User: What chemical problem does this site on a Thermoflavifilum DNA-binding protein pose for a nanobody?

Expert: It mixes greasy side chains with charged ones and exposed backbone, so a binder must cover the nonpolar patches without stranding polar groups. All structures and binding outcomes here are computational estimates, and none has been measured.

User: Here are the sequences, each numbered sequentially rather than by an antibody scheme.

Target: MKALITSLLISFFIIQATFAQNSISDKDAIRYVNQQVTVCGPIASTYFDSTSRRRPTFLNFRYPHPDETFTAIIWGDDRKNFPYAPEVYLKNKQVCINGKVILFHDQPEMVITQPEQIKIVPTSDSIR

Starting nanobody: QVQLVESGGGLVQAGGSLRLSCAASGFTISGKLLRWYRQAPGKEREWVAAILSRSGKTYYADSVKGRFTISRDNAKNTVYLQMNSLKPEDTAVYYCNVIEVISGTLFAEYWGQGTQVTVSA

The two are predicted to dock like this:
Amino acid sequence: MKALITSLLISFFIIQATFAQNSISDKDAIRYVNQQVTVCGPIASTYFDSTSRRRPTFLNFRYPHPDETFTAIIWGDDRKNFPYAPEVYLKNKQVCINGKVILFHDQPEMVITQPEQIKIVPTSDSIR
Amino acid sequence: QVQLVESGGGLVQAGGSLRLSCAASGFTISGKLLRWYRQAPGKEREWVAAILSRSGKTYYADSVKGRFTISRDNAKNTVYLQMNSLKPEDTAVYYCNVIEVISGTLFAEYWGQGTQVTVSA
Repeated sequence: MKALITSLLISFFIIQATFAQNSISDKDAIRYVNQQVTVCGPIASTYFDSTSRRRPTFLNFRYPHPDETFTAIIWGDDRKNFPYAPEVYLKNKQVCINGKVILFHDQPEMVITQPEQIKIVPTSDSIR
Repeated sequence: QVQLVESGGGLVQAGGSLRLSCAASGFTISGKLLRWYRQAPGKEREWVAAILSRSGKTYYADSVKGRFTISRDNAKNTVYLQMNSLKPEDTAVYYCNVIEVISGTLFAEYWGQGTQVTVSA
């Protein structure tokens, strides 16, 4: 009886720890190009290019375009997966996003296809 | 065949300097993301520095900032790490790494075999 309770508590702690793994600051994204990571930081500016063929939504981290540290991209075909307008709802939010860091024209970026990849966090709990 | 070969490692006293080279063959380093990593005995591999070969923009781990300088020579197809004010904690195998963007989210990643750096007190 006592040994089974101890095993359950150990498993519970292991599960909780996995949510904190691999979080990095938006300023460090260049280090993790070609890796699956969680990138955390403030969204400083947004832009929905509704007139282009691919209709991208840009979510720019830390500094307004063109000085951003990191960019999340939602392609137009994926906007239907979002229950909100990402460029409106996420502007000025502190977020953590999970995905693969890519490099496009020397800019570290991440493509977001599902809203579950994005977590909004309180500003006092941001990754340093 | 694609290959990265590090050289320039060795034994040096604390406070000394070394310059590491990473010669690339089978591809050009121009336009790629170039990085140095290191791994001390019993530790996980850690990132040291990066350079965007096109723009020359550089990035450093806090532990080496102000002491190490990453550079490249596109004509010689070579990446460098100038290491100054070396400390015993800099002792590690140093690895060159290159990221090539193939298409969209498709990348090629290349690793060298490493060069040993030993810093004695």

In the binder's CDR3, Thr105 rests on target Ile102, and its backbone hydrogen-bonds to target Lys100. Any binding benefit from Thr105Arg?

Expert: None, it's a predicted liability. No reliable pose emerges, perhaps because a positive charge is unwelcome near Lys100. The starting design remains the reference for comparisons.

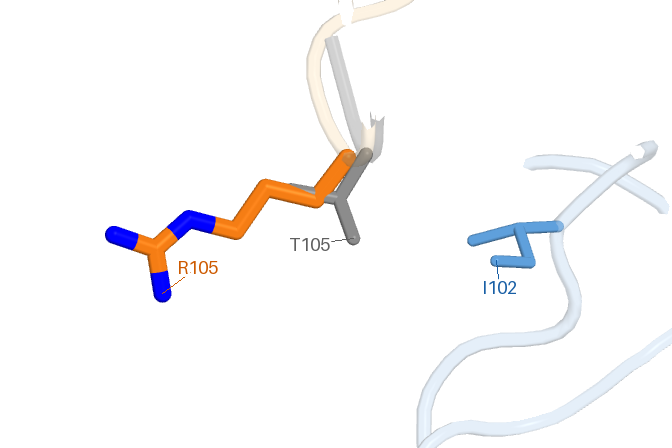
Thr105Arg beside target Ile102, with the old side chain gray, the new one orange and target residues blue. Each close-up shows one of several predicted models, with close polar atoms joined by dashes; the discussion ignores those that don't recur across predictions.

User: Binder Arg54, in CDR2, forms a salt bridge with target Asp106, while CDR3's Phe107 lies against target Asn34, Lys100 and Ile102. How do Arg54Gly and Phe107Asn together change affinity?

Expert: They probably raise it greatly, and this variant becomes the reference. The salt bridge goes, but Asn107 contacts target Ile102 and Leu103 and hydrogen-bonds to the latter's backbone. Binder Ile99 gains target Val33 and Leu103, and binder Arg35 bonds to target Ile30's backbone. Closer seating may outweigh the lost contacts, though neither change can take the credit alone.

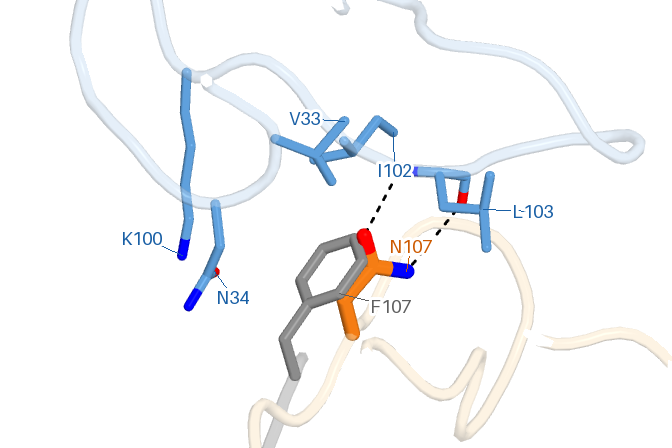
Phe107Asn among target Val33, Asn34, Lys100, Ile102 and Leu103.

User: Binder Leu106, in CDR3, has no stable target contact. Would Leu106Asp be an upgrade?

Expert: Yes, a predicted upgrade, and the new reference. The aspartate has no stable contact either, so contacts don't explain it. Replacing exposed grease with a negative charge near a basic patch may help.

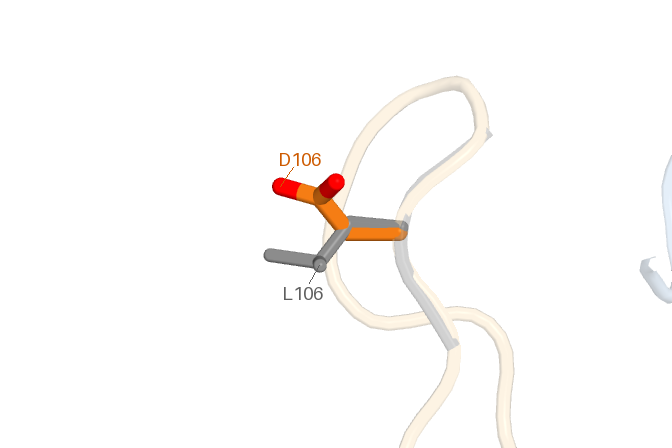
Leu106Asp, with no target residue close enough to draw.

User: In CDR3, Gly104 grazes target Phe104, and Asn107 holds target Ile102 and Leu103. Any benefit from Gly104Leu with Asn107His?

Expert: None, the pair is a large predicted liability. Leu104 reaches target Trp75 and Phe104, and His107 keeps the asparagine's contacts, but binder Leu33 and Ile99 lose target Leu103. The added bulk may lever the binder off that patch.

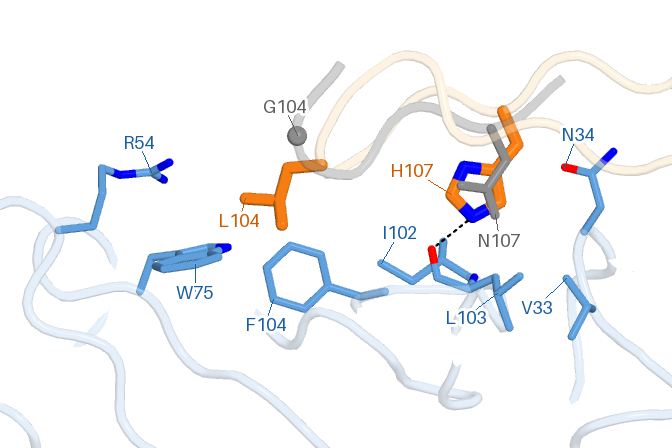
Gly104Leu and Asn107His near target Trp75, Ile102, Leu103 and Phe104.

User: CDR2's Tyr59 leans on target Ile30. How does Tyr59Met change affinity?

Expert: It probably lowers it. Methionine touches target Asp28 instead, apparently a poor trade for a ring covering a nonpolar side chain.

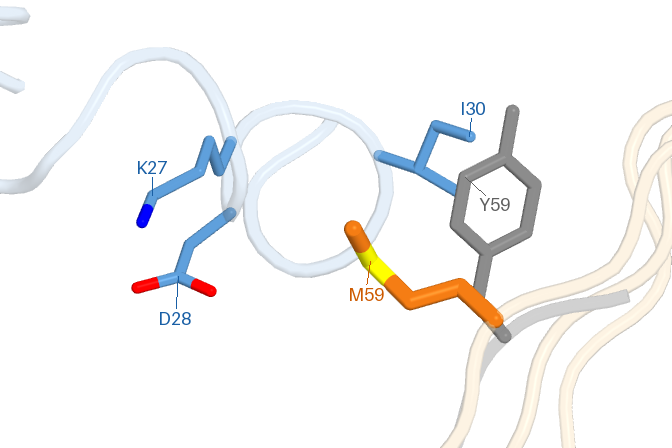
Tyr59Met near target Lys27, Asp28 and Ile30.

User: Suppose binder Gly104, with its light touch on target Phe104, becomes serine. Is Gly104Ser an upgrade?

Expert: Yes, a predicted upgrade, and it joins the reference. Serine contacts Phe104 and hydrogen-bonds to target Arg54. Binder Val101 also reaches Phe104, and binder Asp106 forms a salt bridge with target Lys100, although binder Thr105 loses some packing. A small hydroxyl seems to add a bond without crowding the loop.

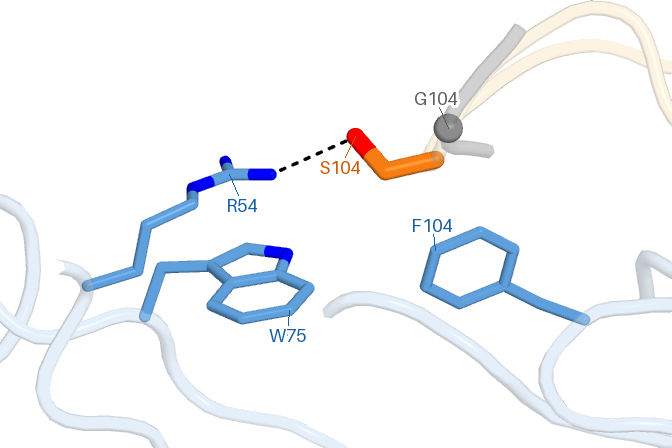
Gly104Ser beside target Arg54, Trp75 and Phe104.

User: CDR3's Glu109 hydrogen-bonds to target Asn34. Any benefit from Glu109His?

Expert: None. The predicted loss is large, with no dependable pose. Histidine may lack the reach and geometry to accept that bond as glutamate does.

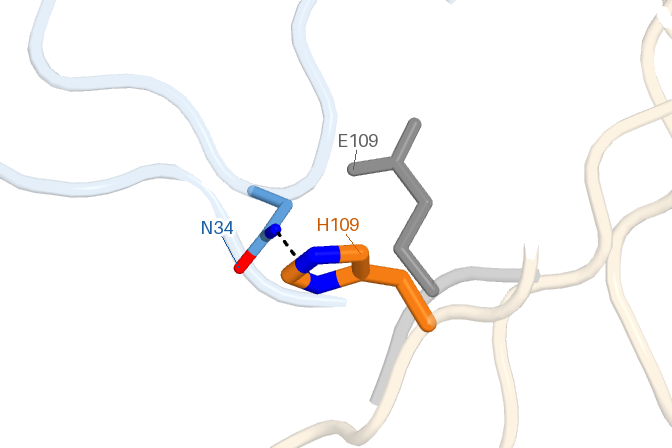
Glu109His beside target Asn34.

User: CDR3's Ser103 skims target Phe104, and Asn107 bonds to target Leu103's backbone. How do Ser103Thr and Asn107Ser change affinity?

Expert: They probably lower it sharply, and the complex can't be modelled with confidence. Serine may be too short for the backbone bond, or threonine's branch may strain the loop. The pairing leaves that open.

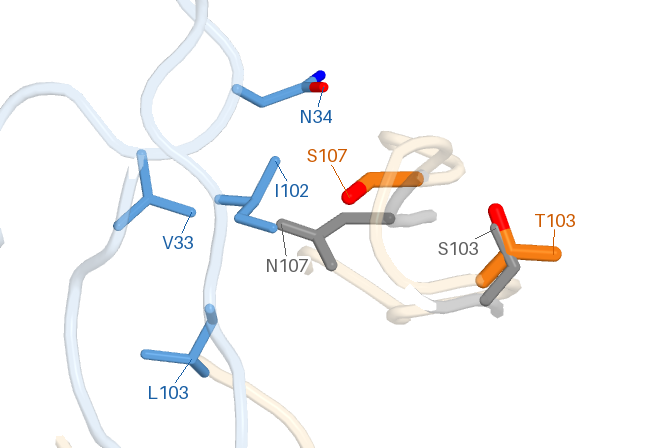
Ser103Thr and Asn107Ser, with target Val33, Asn34, Ile102 and Leu103.

User: CDR1's Leu33 covers target Ile30, Val33 and Leu103, and CDR2's Leu52 touches target Ile30 and Asp106. Would Leu33Ser with Leu52Asp be an upgrade?

Expert: No, a severe predicted downgrade, without a trustworthy pose. Together they presumably strip away nonpolar cover and put an acid beside target Asp106.

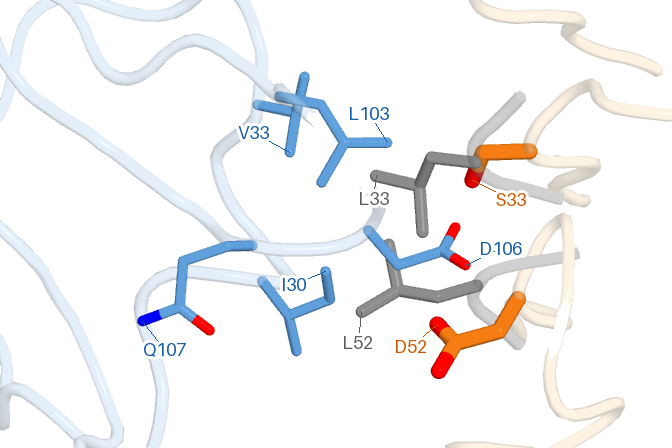
Leu33Ser and Leu52Asp near target Ile30, Val33, Leu103 and Asp106.

User: CDR2's Ala50 just brushes target Ile30. Any benefit from Ala50Asp?

Expert: None, it's a predicted liability. Aspartate only grazes target Ile30 and Arg31. Binder Ser53 gains bonds to target Asp106, but binder Leu33 loses Ile30, and binder Arg35 loses its bonds to the Ile30 and Arg31 backbone. The acid may divert Arg35 or disturb the packing.

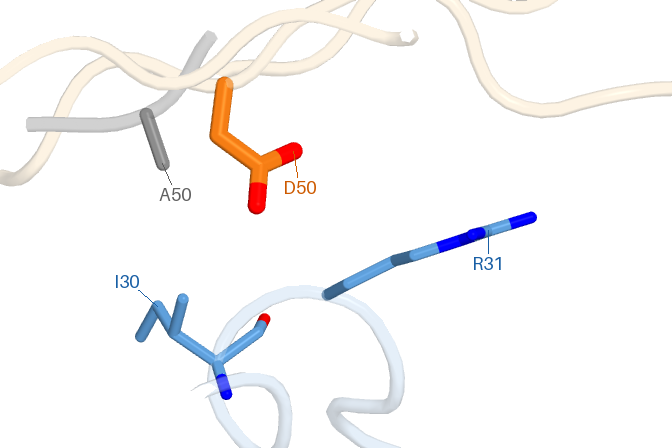
Ala50Asp beside target Ile30 and Arg31.

User: In CDR3, Ile99 sits against target Val33, Asn34 and Leu103, while Ser104 engages target Arg54 and Phe104. How do Ile99Leu and Ser104Ala change affinity?

Expert: They probably lower it greatly, leaving no convincing pose. Alanine can't make the hydroxyl's bond, and leucine branches differently from isoleucine. Either could contribute.

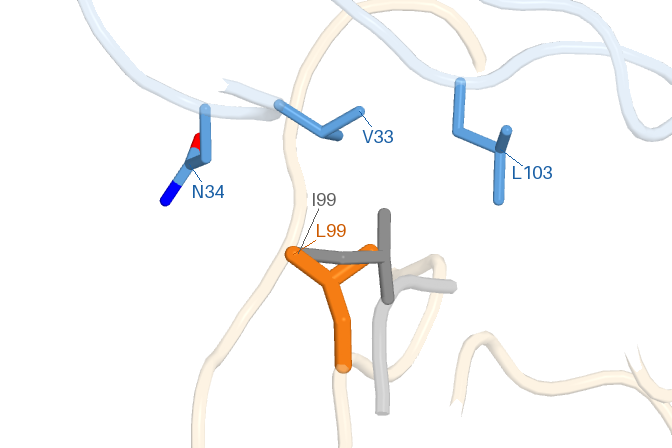
Ile99Leu beside target Val33, Asn34 and Leu103.

User: CDR1's Arg35 bonds to the backbone of target Ile30, Arg31 and Val33, and binder Tyr59 covers Ile30. Would Arg35Trp with Tyr59Gln be an upgrade?

Expert: No, a major predicted downgrade, with the pose uncertain. Tryptophan can't reproduce arginine's fan of hydrogen-bond donors, and glutamine removes a ring, so both are plausible causes.

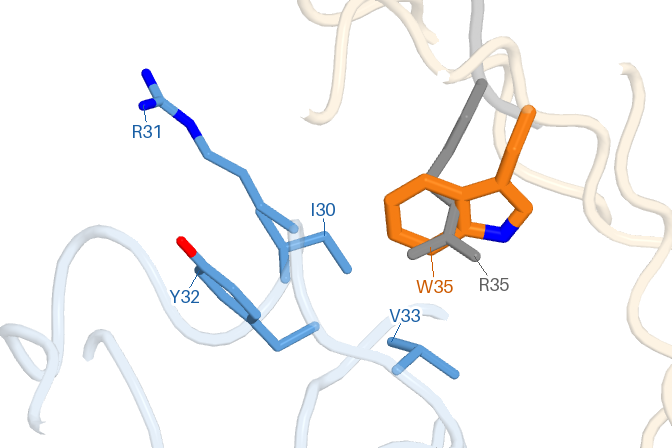
Arg35Trp near target Ile30, Arg31, Tyr32 and Val33.

User: Binder Thr105 now only skirts target Ile102 and Val111. Any benefit from Thr105Met?

Expert: No benefit and no harm is predicted, so threonine stays. Methionine settles on Val111, and binder Ser104 touches target Trp75, to little effect. This tolerance suggests that arginine's earlier trouble is more charge than length, though the reference has changed since.

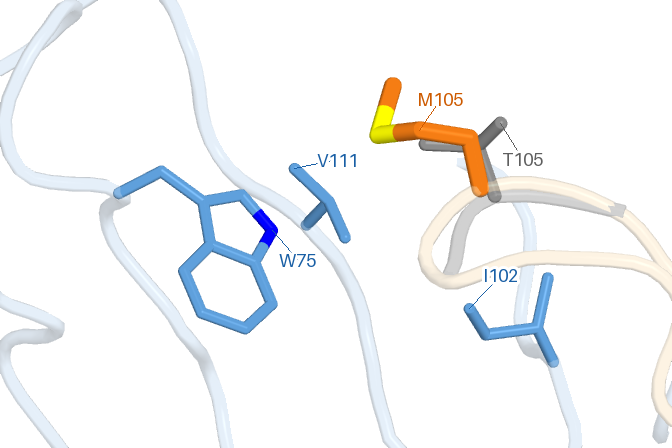
Thr105Met near target Trp75, Ile102 and Val111.

User: How does Tyr59Phe change affinity, given the binder tyrosine's contact with target Ile30?

Expert: It probably leaves it unchanged, and the reference keeps tyrosine. Phenylalanine still covers Ile30, suggesting that the ring matters and the hydroxyl is dispensable.

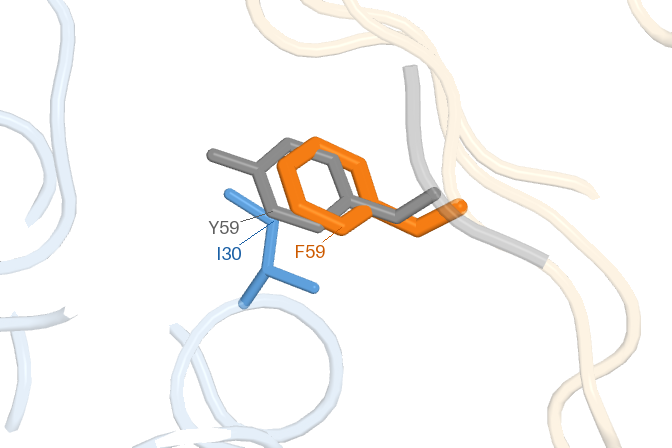
Tyr59Phe beside target Ile30.

User: Binder Asn107 nestles against target Ile102 and Leu103, bonding to the latter's backbone. Would Asn107Tyr be an upgrade?

Expert: No, a large predicted downgrade, and no credible pose results. A bulky ring likely crowds this spot and gives up the amide's backbone bond.

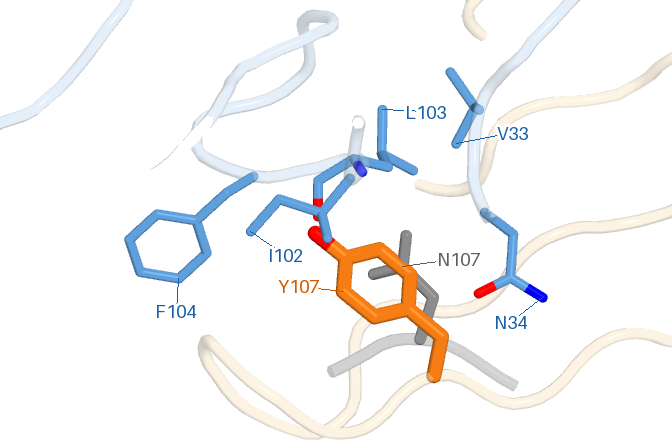
Asn107Tyr laid onto the reference's pose, near target Asn34, Ile102 and Leu103.

User: Binder Gly54 hardly meets target Asp106, and binder Glu109 bonds to target Asn34. Any benefit from Gly54Asn with Glu109Asp?

Expert: None, they're a predicted liability. Asn54 remains marginal, while Asp109 only grazes Asn34. The shorter acid seemingly can't span the gap, though losing glycine's flexibility could also matter.

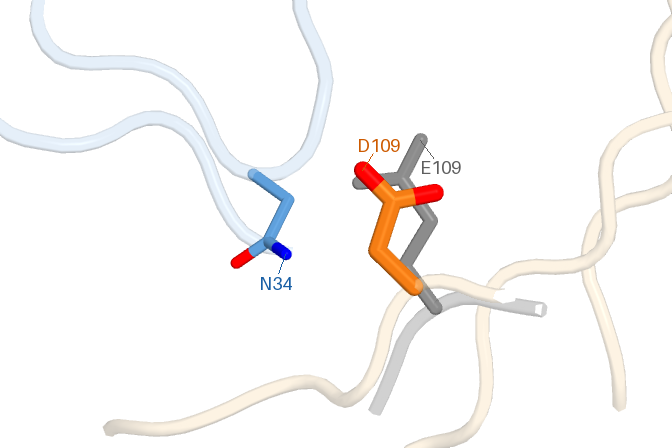
Glu109Asp beside target Asn34.

User: CDR1's Lys32 makes glancing contact with target Leu103. How does Lys32Tyr change affinity?

Expert: It probably lowers it. Tyrosine touches Leu103 just as lightly. Binder Ser55 gains a bond to target Asp106, but the binder's own Asp106 loses its salt bridge with target Lys100, so the cost may be indirect.

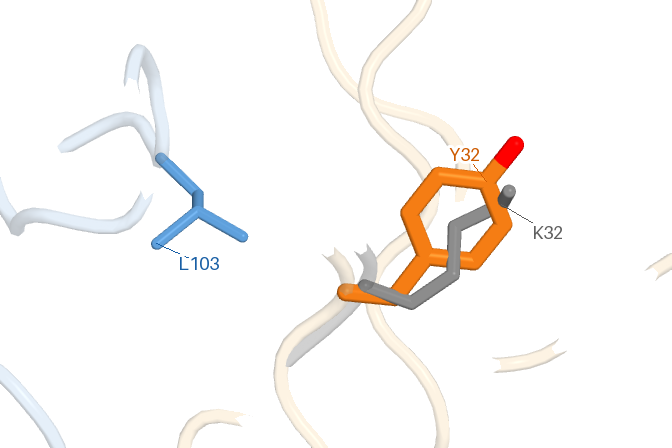
Lys32Tyr beside target Leu103.

User: Which design comes out best?

Expert: The one carrying Arg54Gly, Gly104Ser, Leu106Asp and Phe107Asn. It is predicted to bind far better than the start, with moderate confidence in the modelled interface.

Final nanobody: QVQLVESGGGLVQAGGSLRLSCAASGFTISGKLLRWYRQAPGKEREWVAAILSGSGKTYYADSVKGRFTISRDNAKNTVYLQMNSLKPEDTAVYYCNVIEVISSTDNAEYWGQGTQVTVSA

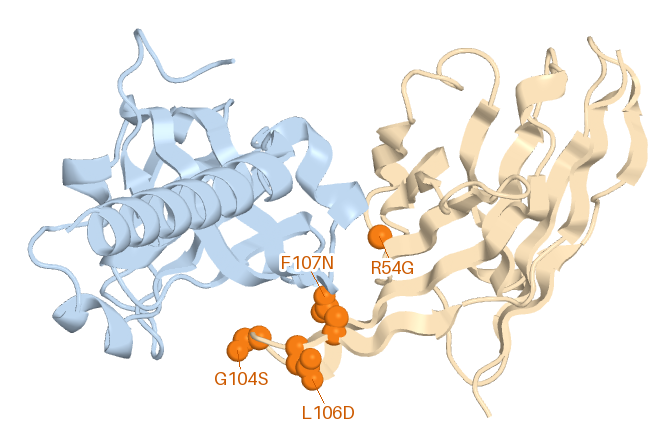
The final complex, with the target pale blue, the binder pale orange and the changed side chains as orange spheres.

User: What does this target want from a binder?

Expert: The predictions favor nonpolar cover over target Ile30, Val33, Leu103 and Phe104, supplied by binder Leu33, Leu52, Ile99, Val101 and an aromatic ring at 59. Framework Tyr37 and Trp47 also meet target Arg31, but are never varied.

Around that core, they favor polar groups of the right length: binder Arg35 and Asn107 for exposed target backbone, Glu109 for target Asn34, a small hydroxyl at 104 for target Arg54, and an acid at 106 for target Lys100. Binder position 54 does well as glycine, and 105 accepts threonine or methionine.

They disfavor arginine at binder position 105, aspartate at 50, methionine at 59, histidine at 109, and tyrosine at 32 or 107. Paired changes also warn, less specifically, against making the core leucines polar, replacing Arg35, shortening Glu109 or crowding CDR3.